Nanobody variants against an Actinomycetota DNA methyltransferase

The target is a DNA methyltransferase from Actinomycetota, possibly a single domain of it. Its site combines helices and loops, with a mix of hydrophobic, small polar and acidic side chains.

Target sequence: MRDPSVRDERVLAVVSLVPPGNLVSYGDIAELLGECGFSCTARQVARALSEFGSSVPWWRVVQSGGTLAEQVLARARESLAAEGVVTDGRRVDLKGRRWHPDLDEVRAALAGSGLL

Starting nanobody (VHH): EVQLVESGGGLVQPGGSLRLSCAASGFLFLIYNMSWVRQAPGKGLEWVAVISPDGSETDYVDSVKGRFTISRDNAKKSLYLQMNSLRAEDTAVYYCARSGGSMSYGLSDYKVRGQGTLVTVSS

Predicted complex (target, then binder):
């Protein structure tokens, strides 16, 4: 297993801000980091979560269109249900629950971990 | 910059207890394995305990199992070591250390550590 990079840390710091009952896509996380000046792709977000995401609310990050990955579906459904988020097969209401943070809040969280 | 600051050491009688604390800053604490290591007078570094990022997995050197408990508070960016039933051989400087991406027990993985806090167990 590799060590986390600064990009991995930035991804996970932003994911840790997503409130209970809220959802984002992998692309949303990448876009928020891009707005802070840090290049990031949705694939890089997915890799960071897969490799280092055990302590962040990874179940709140979904594919575009609101689809959950099959291999995590059972665990994600349980965590989402605890937050009042209903799943329909592999799908959740990303549009209705999309997190729209203040960019200054995102920057403050990055600064607090030395990631700006 | 990455900083780890240990506290809570002191002089205690055999059989006593201490709780060590470590304040972390300058990195995303919540995603790292964290460890306590110690250095007895005139000896090398010895790994004591490790805890996973979410706190679900812990491990200890055999000599402290059942007596020491490692814990973390990710919201406070803090690592703790509750030390009970202390013995003279527990006398050491205790260091909080950031472990690598795997739960490594080799001492080469403890380069990111604080200045330490002294624990002296003596009658």
């Amino acid at each position: 297993m590799r060590d986390p990079s600064v990009r991995d840390e930035r991804v996970l710091a932003v994911v840790s801000l997503v409130p209970p009952g809220n959802l984002v896509s992998y692309g949303d996380i990448a876009e928020l980091l891009g707005e802070c000046g840090f290049s990031c792709t949705a694939r890089q977000v997915a890799r960071a979560l897969s490799e280092f995401g055990s302590s962040v609310p990874w179940w709140r990050v979904v594919q575009s269109g609101g689809t959950l990955a099959e291999q995590v579906l059972a665990r994600a459904r349980e965590s989402l249900a605890a937050e009042g988020v209903v799943t329909d097969g592999r799908r959740v209401d990303l549009k209705g629950r999309r997190w729209h943070p203040d960019l200054d809040e995102v920057r403050a969280a990055l600064a607090g971990s030395g990631l700006l | 910059e990455v900083q780890l600051v240990e506290s809570g050491g002191g002089l205690v009688q055999p059989g006593g207890s201490l709780r060590l604390s470590c304040a972390a800053s300058g990195f995303l604490f919540l995603i790292y394995n964290m460890s306590w290591v110690r250095q007895a007078p005139g000896k090398g570094l010895e790994w004591v305990a490790v805890i996973s990022p979410d706190g679900s997995e812990t491990d200890y050197v055999d000599s402290v199992k059942g007596r020491f408990t490692i814990s973390r508070d990710n919201a406070k960016k803090s690592l703790y070591l509750q030390m009970n039933s202390l013995r003279a051989e527990d006398t050491a400087v205790y260091y909080c250390a950031r472990s690598g991406g795997s739960m490594s027990y080799g001492l080469s993985d403890y380069k990111v550590r604080g200045q330490g806090t002294l624990v002296t167990v003596s009658s």

Numbering is sequential along each chain, not by an antibody scheme. The site comprises target E9, L12, A13, S16, E51, F52, G112 and S113 in helices, and P4, S55, V56, G114 and L115 in loops. All structures and binding outcomes here are computational estimates, not measurements. Each mutant is made from and compared with the working design, the best variant up to that point.

1. L30N/I31V alters CDR1, where L30 lies against target S55 and hydrogen-bonds to it through the backbone, and I31 contacts target P4, E9 and L12. Predicted affinity decreases sharply. No reliable complex is modelled; reduced hydrophobic surface may be responsible, but the mutations cannot be judged separately.

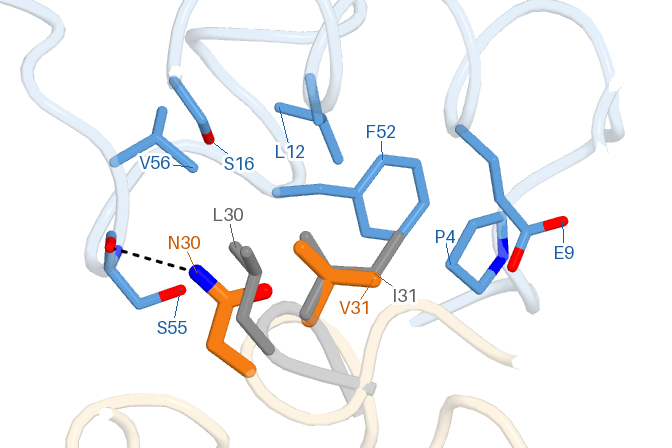
L30N/I31V near target P4, E9, L12 and S55, with old side chains gray, new ones orange and target residues blue. Throughout, dashed lines are the polar contacts of just the one model drawn; the description keeps to bonds found in a majority of the models.

2. S102K/G106D puts charges at CDR3 positions that have no steady contact with the target. Computed binding goes up, and both mutations enter the working design. K102 only grazes target M1 and D106 finds no lasting partner, so the contacts do not explain the gain.

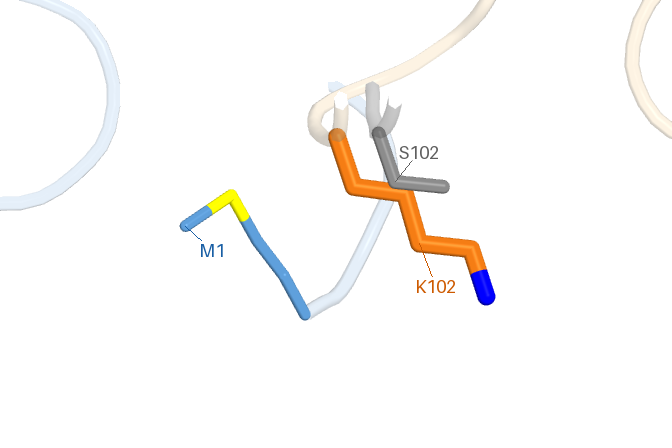
S102K beside target M1.

3. G101I replaces a CDR3 glycine whose backbone hydrogen-bonds to target D3. It is predicted to strengthen binding greatly and is carried forward. I101 rests against target P4 and F52, probably covering nonpolar surface that glycine cannot reach. Elsewhere, binder framework residue K77 meets target G112, while binder L30 and I31 loosen from target S55 and E9, respectively.

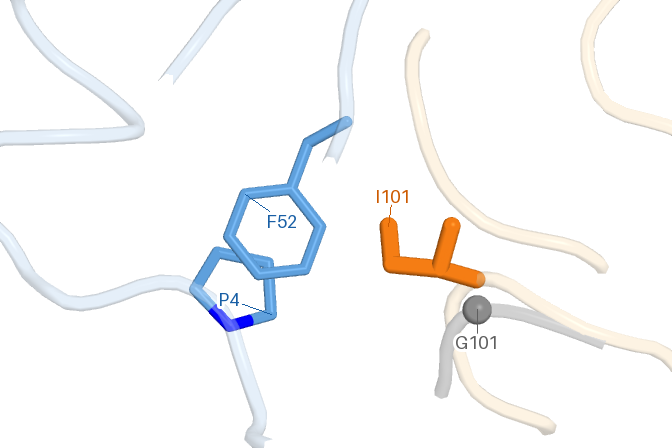
G101I with target P4 and F52, the old binder laid onto the new pose.

4. G26H adds a ring to a CDR1 glycine that brushes target S113 and G114. Computed binding goes down steeply. H26 only skims target G112, S113 and G114. Binder L30 and I31 recover contacts, but L28 loses its backbone hydrogen bond to target E9 and K77 leaves target G112, suggesting that the added bulk unsettles the loop.

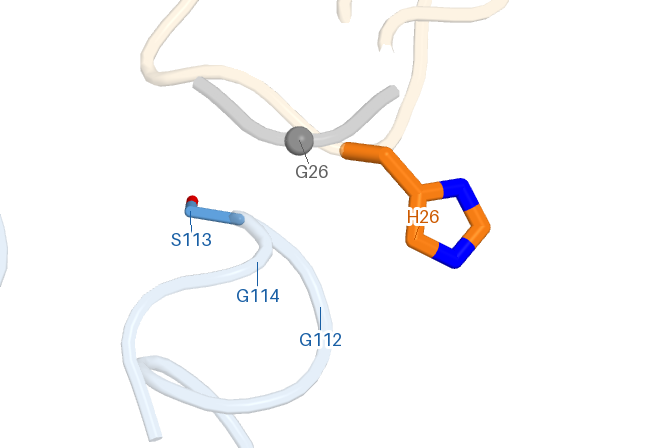
G26H alongside target G112, S113 and G114.

5. I31N/I101M exchanges two isoleucines, I31 against target L12 and I101 against target P4 and F52. The pair is expected to reduce affinity severely. The binder cannot be placed with confidence. A polar amide probably suits the target leucine poorly, and flexible methionine may fit less snugly, though neither effect is isolated.

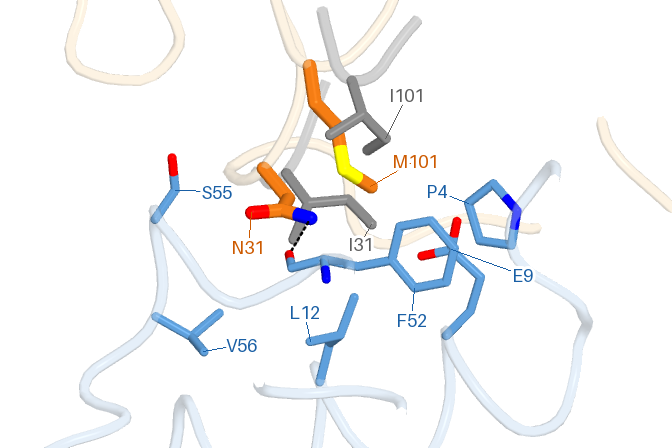
I31N/I101M near target P4, L12 and F52.

6. P53H/I101V changes a CDR2 proline in faint contact with target S55 and shortens the isoleucine lying on target P4 and F52. Predicted affinity decreases. H53 leans on target S55 and hydrogen-bonds to it, while V101 keeps target P4 but no longer reaches F52. Losing the aromatic partner may outweigh the new bond, or replacing proline may carry its own cost.

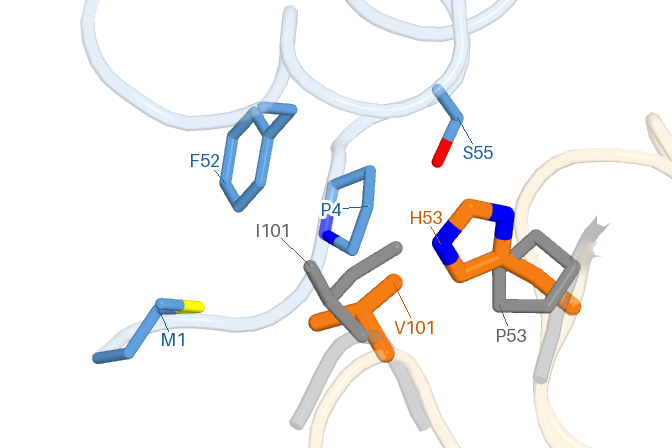
P53H/I101V with target P4, F52 and S55.

7. G26S gives a small side chain to the glycine next to target S113 and G114. Computed binding is essentially unchanged, and the working design keeps glycine. S26 makes the same light contacts. Given the histidine result, this position seems to have room for a small residue but not a bulky ring.

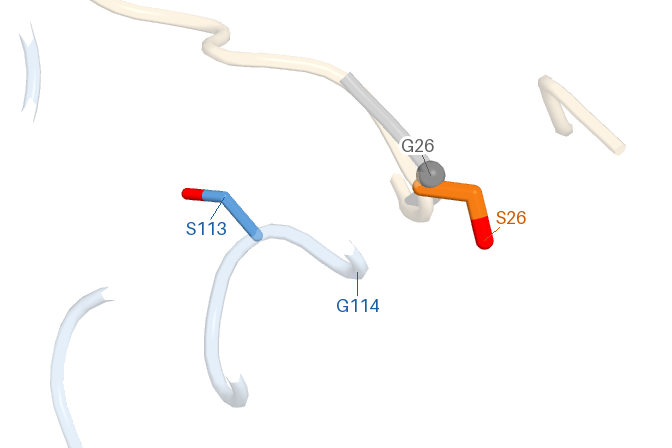
G26S next to target S113 and G114.

8. L28Y enlarges a CDR1 leucine that sits against target E9, L12 and A13, with a backbone hydrogen bond to E9. The mutation is predicted to weaken binding greatly. Y28 keeps those contacts and adds a hydrogen bond to target S16, while binder K77 leaves target G112. The contacts hardly explain so large a loss; the ring may fit the helix face less well than leucine.

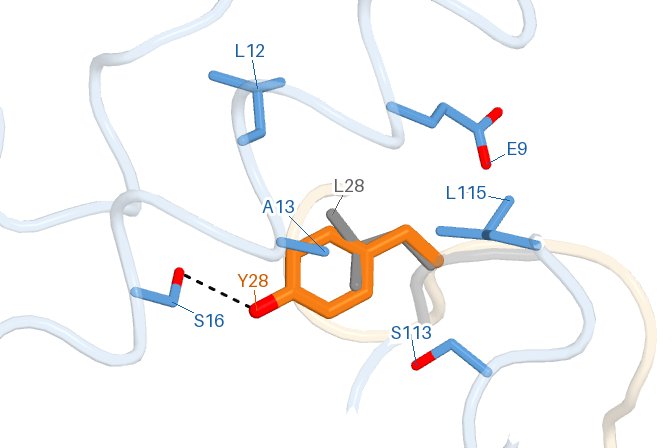
L28Y with target E9, L12, A13 and S16.

9. L30H/Y32R replaces L30, which now only brushes target S16, S55 and V56, and Y32, a CDR1 residue that lies against target P4 and E9 and hydrogen-bonds to the latter. Predicted affinity decreases steeply. No dependable binding mode emerges. Arginine could in principle pair with the glutamate, but may be a poor substitute for a ring against proline; H30 may also contribute.

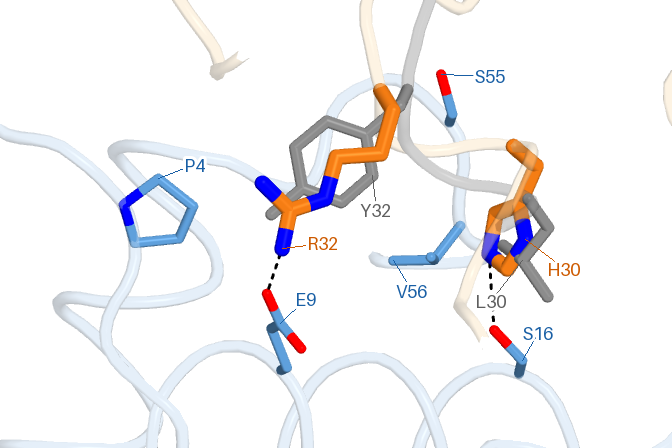
L30H/Y32R near target P4, E9, S16, S55 and V56.

10. L28I/Y32L changes both binder residues that hydrogen-bond to target E9, with L28 also covering target L12 and A13, and Y32 target P4. Computed binding goes far down, and the model yields no trustworthy complex. Both replacements are hydrophobic, which suggests that side-chain shape, the tyrosine hydroxyl or both matter beyond greasiness alone.

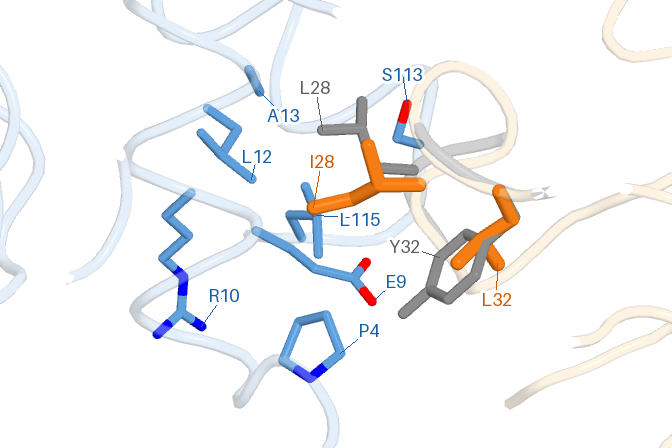
L28I/Y32L laid onto the earlier design's pose, with target P4, E9, L12 and A13.

11. P53H/K102S replaces the proline grazing target S55 and the lysine that now rests on target M1. This is expected to reduce affinity substantially. H53 contacts target S55 without a hydrogen bond, binder I31 also reaches that serine, and S102 has no steady partner. The lost lysine contact may matter, but both mutants containing H53 fare poorly, so the histidine is also suspect.

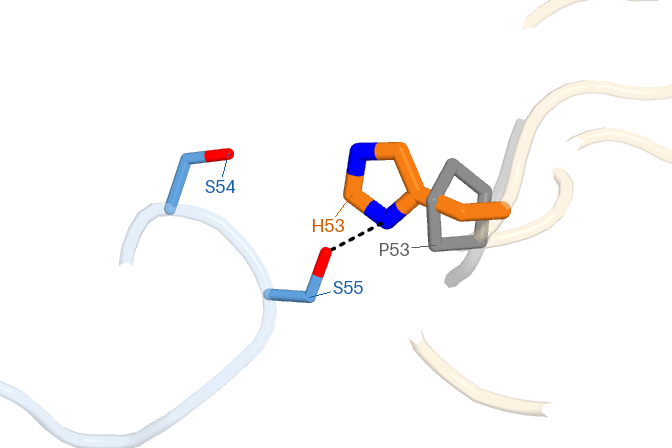
P53H beside target S54 and S55.

12. I31L moves the branch point of the side chain touching target L12. Predicted affinity decreases. L31 contacts target P4 and E9 as well as L12, so missing contacts are not the explanation. Isoleucine's branching close to the backbone may better suit the shape of CDR1.

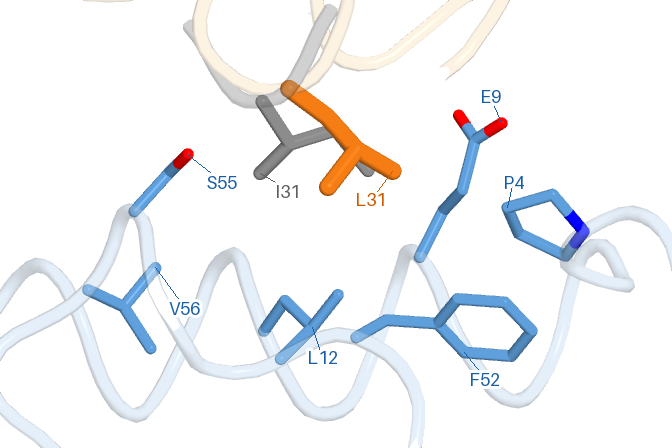
I31L with target P4, E9 and L12.

13. N33Y/S99G alters a CDR1 and a CDR3 residue, neither in steady contact with the target. The pair is expected to enhance affinity and joins the working design. Neither Y33 nor G99 engages the target directly. The benefit may come from how the loops settle against each other, and cannot be assigned to either mutation.

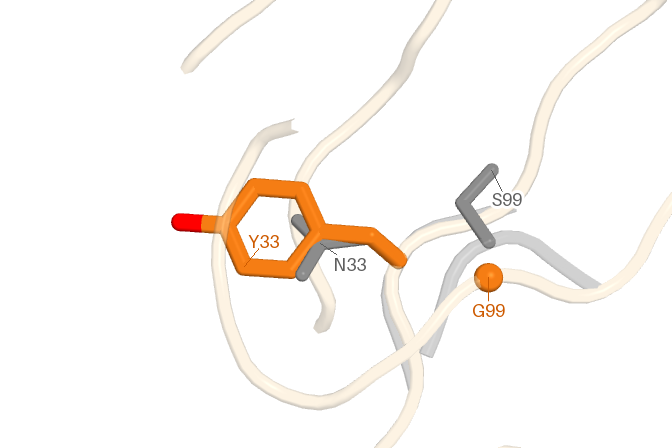
N33Y/S99G, with no target residue close enough to be drawn.

14. F27D puts an acid in place of a CDR1 phenylalanine whose backbone hydrogen-bonds to that of target S113. Computed binding goes down sharply. D27 touches the serine without that bond, and the binder shifts: L28 leaves target E9 and L12, while L30 moves onto target S55 and V56. The phenyl ring probably supports the loop conformation that presents L28.

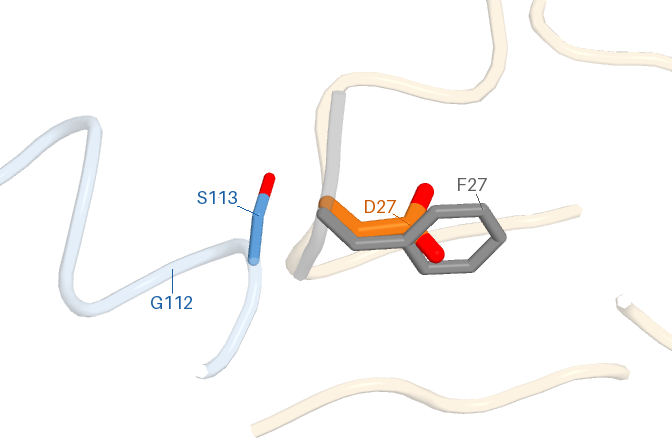
F27D with target G112 and S113, the old binder laid onto the new pose.

15. G26S/F27S replaces the glycine skimming target S113 and G114 and the phenylalanine backbone-bonded to S113. A large decrease in affinity is predicted. S26 hydrogen-bonds to target S113, but S27 loses its hold and the binder moves, again drawing L28 off target E9 and L12. Since G26S alone is neutral in an earlier working design, losing the ring is the likelier cause.

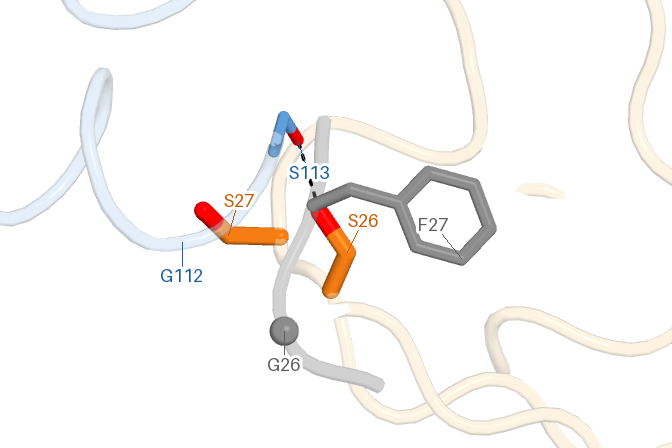
G26S/F27S with target G112 and S113, the old binder superimposed on the new pose.

16. P53E/I101W changes residues that now rest on target S55 and F52, respectively. Together they are predicted to weaken binding greatly. E53 hydrogen-bonds to target S54, and W101 lies on target D3 and P4 instead of F52. Despite new contacts elsewhere in CDR1, binder F27 and L28 lose their backbone bonds to target S113 and E9. Tryptophan may be too large for isoleucine's place, although the glutamate could share the blame.

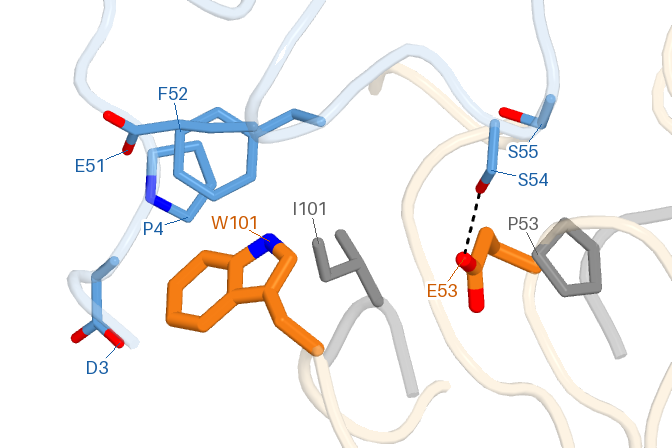
P53E/I101W near target D3, P4, F52, S54 and S55.

17. Y32Q removes the ring that lies against target P4 and E9 and hydrogen-bonds to E9. Predicted affinity decreases greatly. Q32 makes no lasting contact, and binder L28 loses its own bond to target E9. Glutamine can donate hydrogen bonds, but apparently lacks the reach and flat surface needed here.

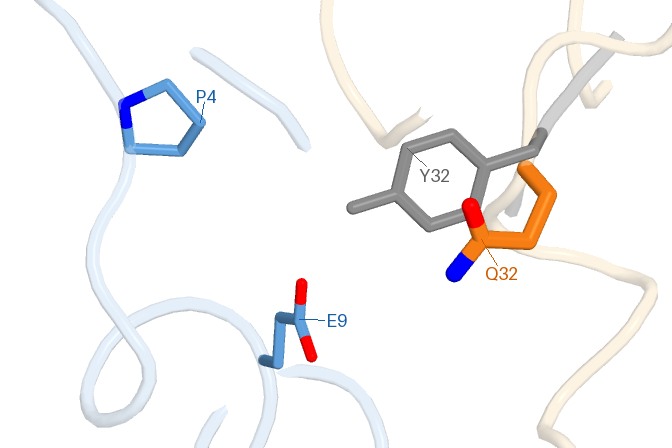
Y32Q with target P4 and E9.

18. F27S/Y32P replaces the phenylalanine backbone-bonded to target S113 and the tyrosine on target P4 and E9. Computed binding goes down heavily, with no reliable placement of the binder. Single mutations at either position are already costly, and proline may further distort the CDR1 backbone.

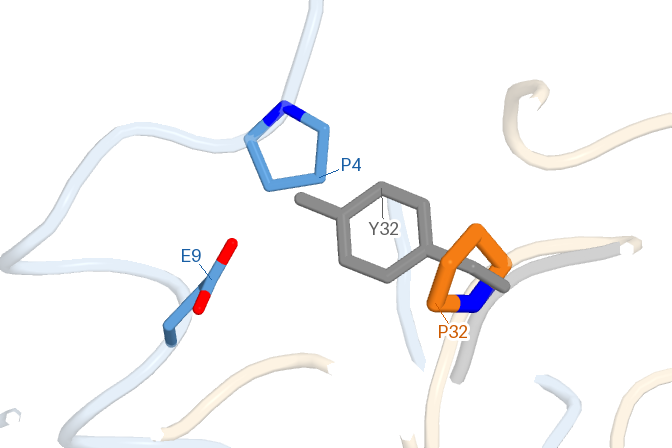
Y32P laid onto the earlier design's pose, beside target P4 and E9.

19. Y32K/K102S swaps the tyrosine on target P4 and E9 for lysine and replaces K102, which at this stage has no steady target contact. The mutant is expected to reduce affinity sharply. Neither new residue holds on to the target. Binder L28 loses its bond to target E9, I31 leaves target P4 and L12, and L30 settles on target S55 and V56. Losing tyrosine is probably enough to explain this, as in Y32Q, and the positive charge yields no salt bridge to the glutamate.

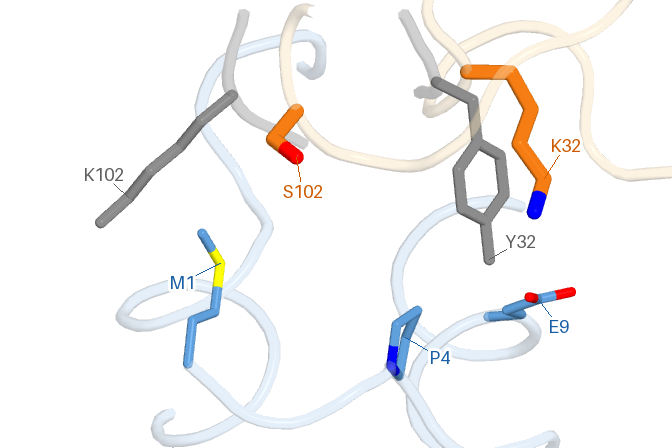
Y32K/K102S near target M1, P4 and E9.

The best design overall is mutant 13, which carries N33Y/S99G/G101I/S102K/G106D relative to the start. Its predicted affinity is far higher than that of the starting nanobody, and its interface is modelled with confidence.

Final sequence: EVQLVESGGGLVQPGGSLRLSCAASGFLFLIYYMSWVRQAPGKGLEWVAVISPDGSETDYVDSVKGRFTISRDNAKKSLYLQMNSLRAEDTAVYYCARGGIKMSYDLSDYKVRGQGTLVTVSS

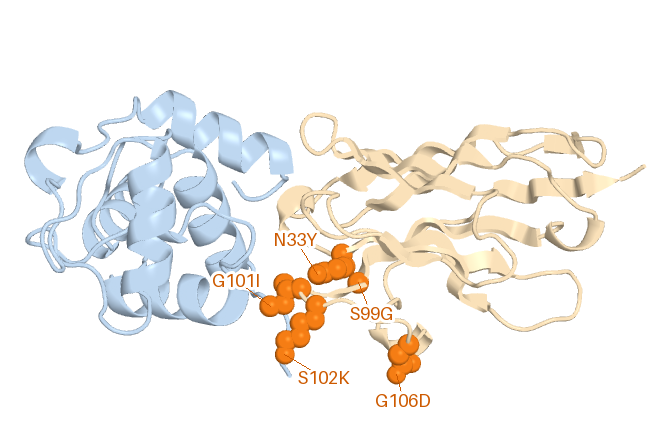
The whole final complex, with the target pale blue, the binder pale orange and side chains that differ from the start as orange spheres.

The predictions favor an interface carried by CDR1, with hydrophobic support from CDR3. Binder L28 covers target E9, L12 and A13 and bonds to E9 through its backbone, and I31 covers target P4 and L12. Y32 supplies both a ring against target P4 and a hydrogen bond to E9. F27 bonds to target S113 through the backbone, with its ring probably shaping the loop. At binder position 101, a mid-sized aliphatic side chain that reaches target F52 is favored, isoleucine being the best tried. Proline remains the preferred residue at binder position 53, against target S55. The pairs K102/D106 and Y33/G99 also help, though neither has steady target contacts in the final model.

The predictions disfavor bulk at binder position 26, small polar or acidic residues at 27, tyrosine at 28, and every tested replacement of I31 or Y32, including positive charges at 32 near target E9. New hydrogen bonds to target S16, S54 or S55 bring no net gain in these mutants, so keeping CDR1 seated on target P4, E9 and L12 appears to matter more than adding polar contacts around it.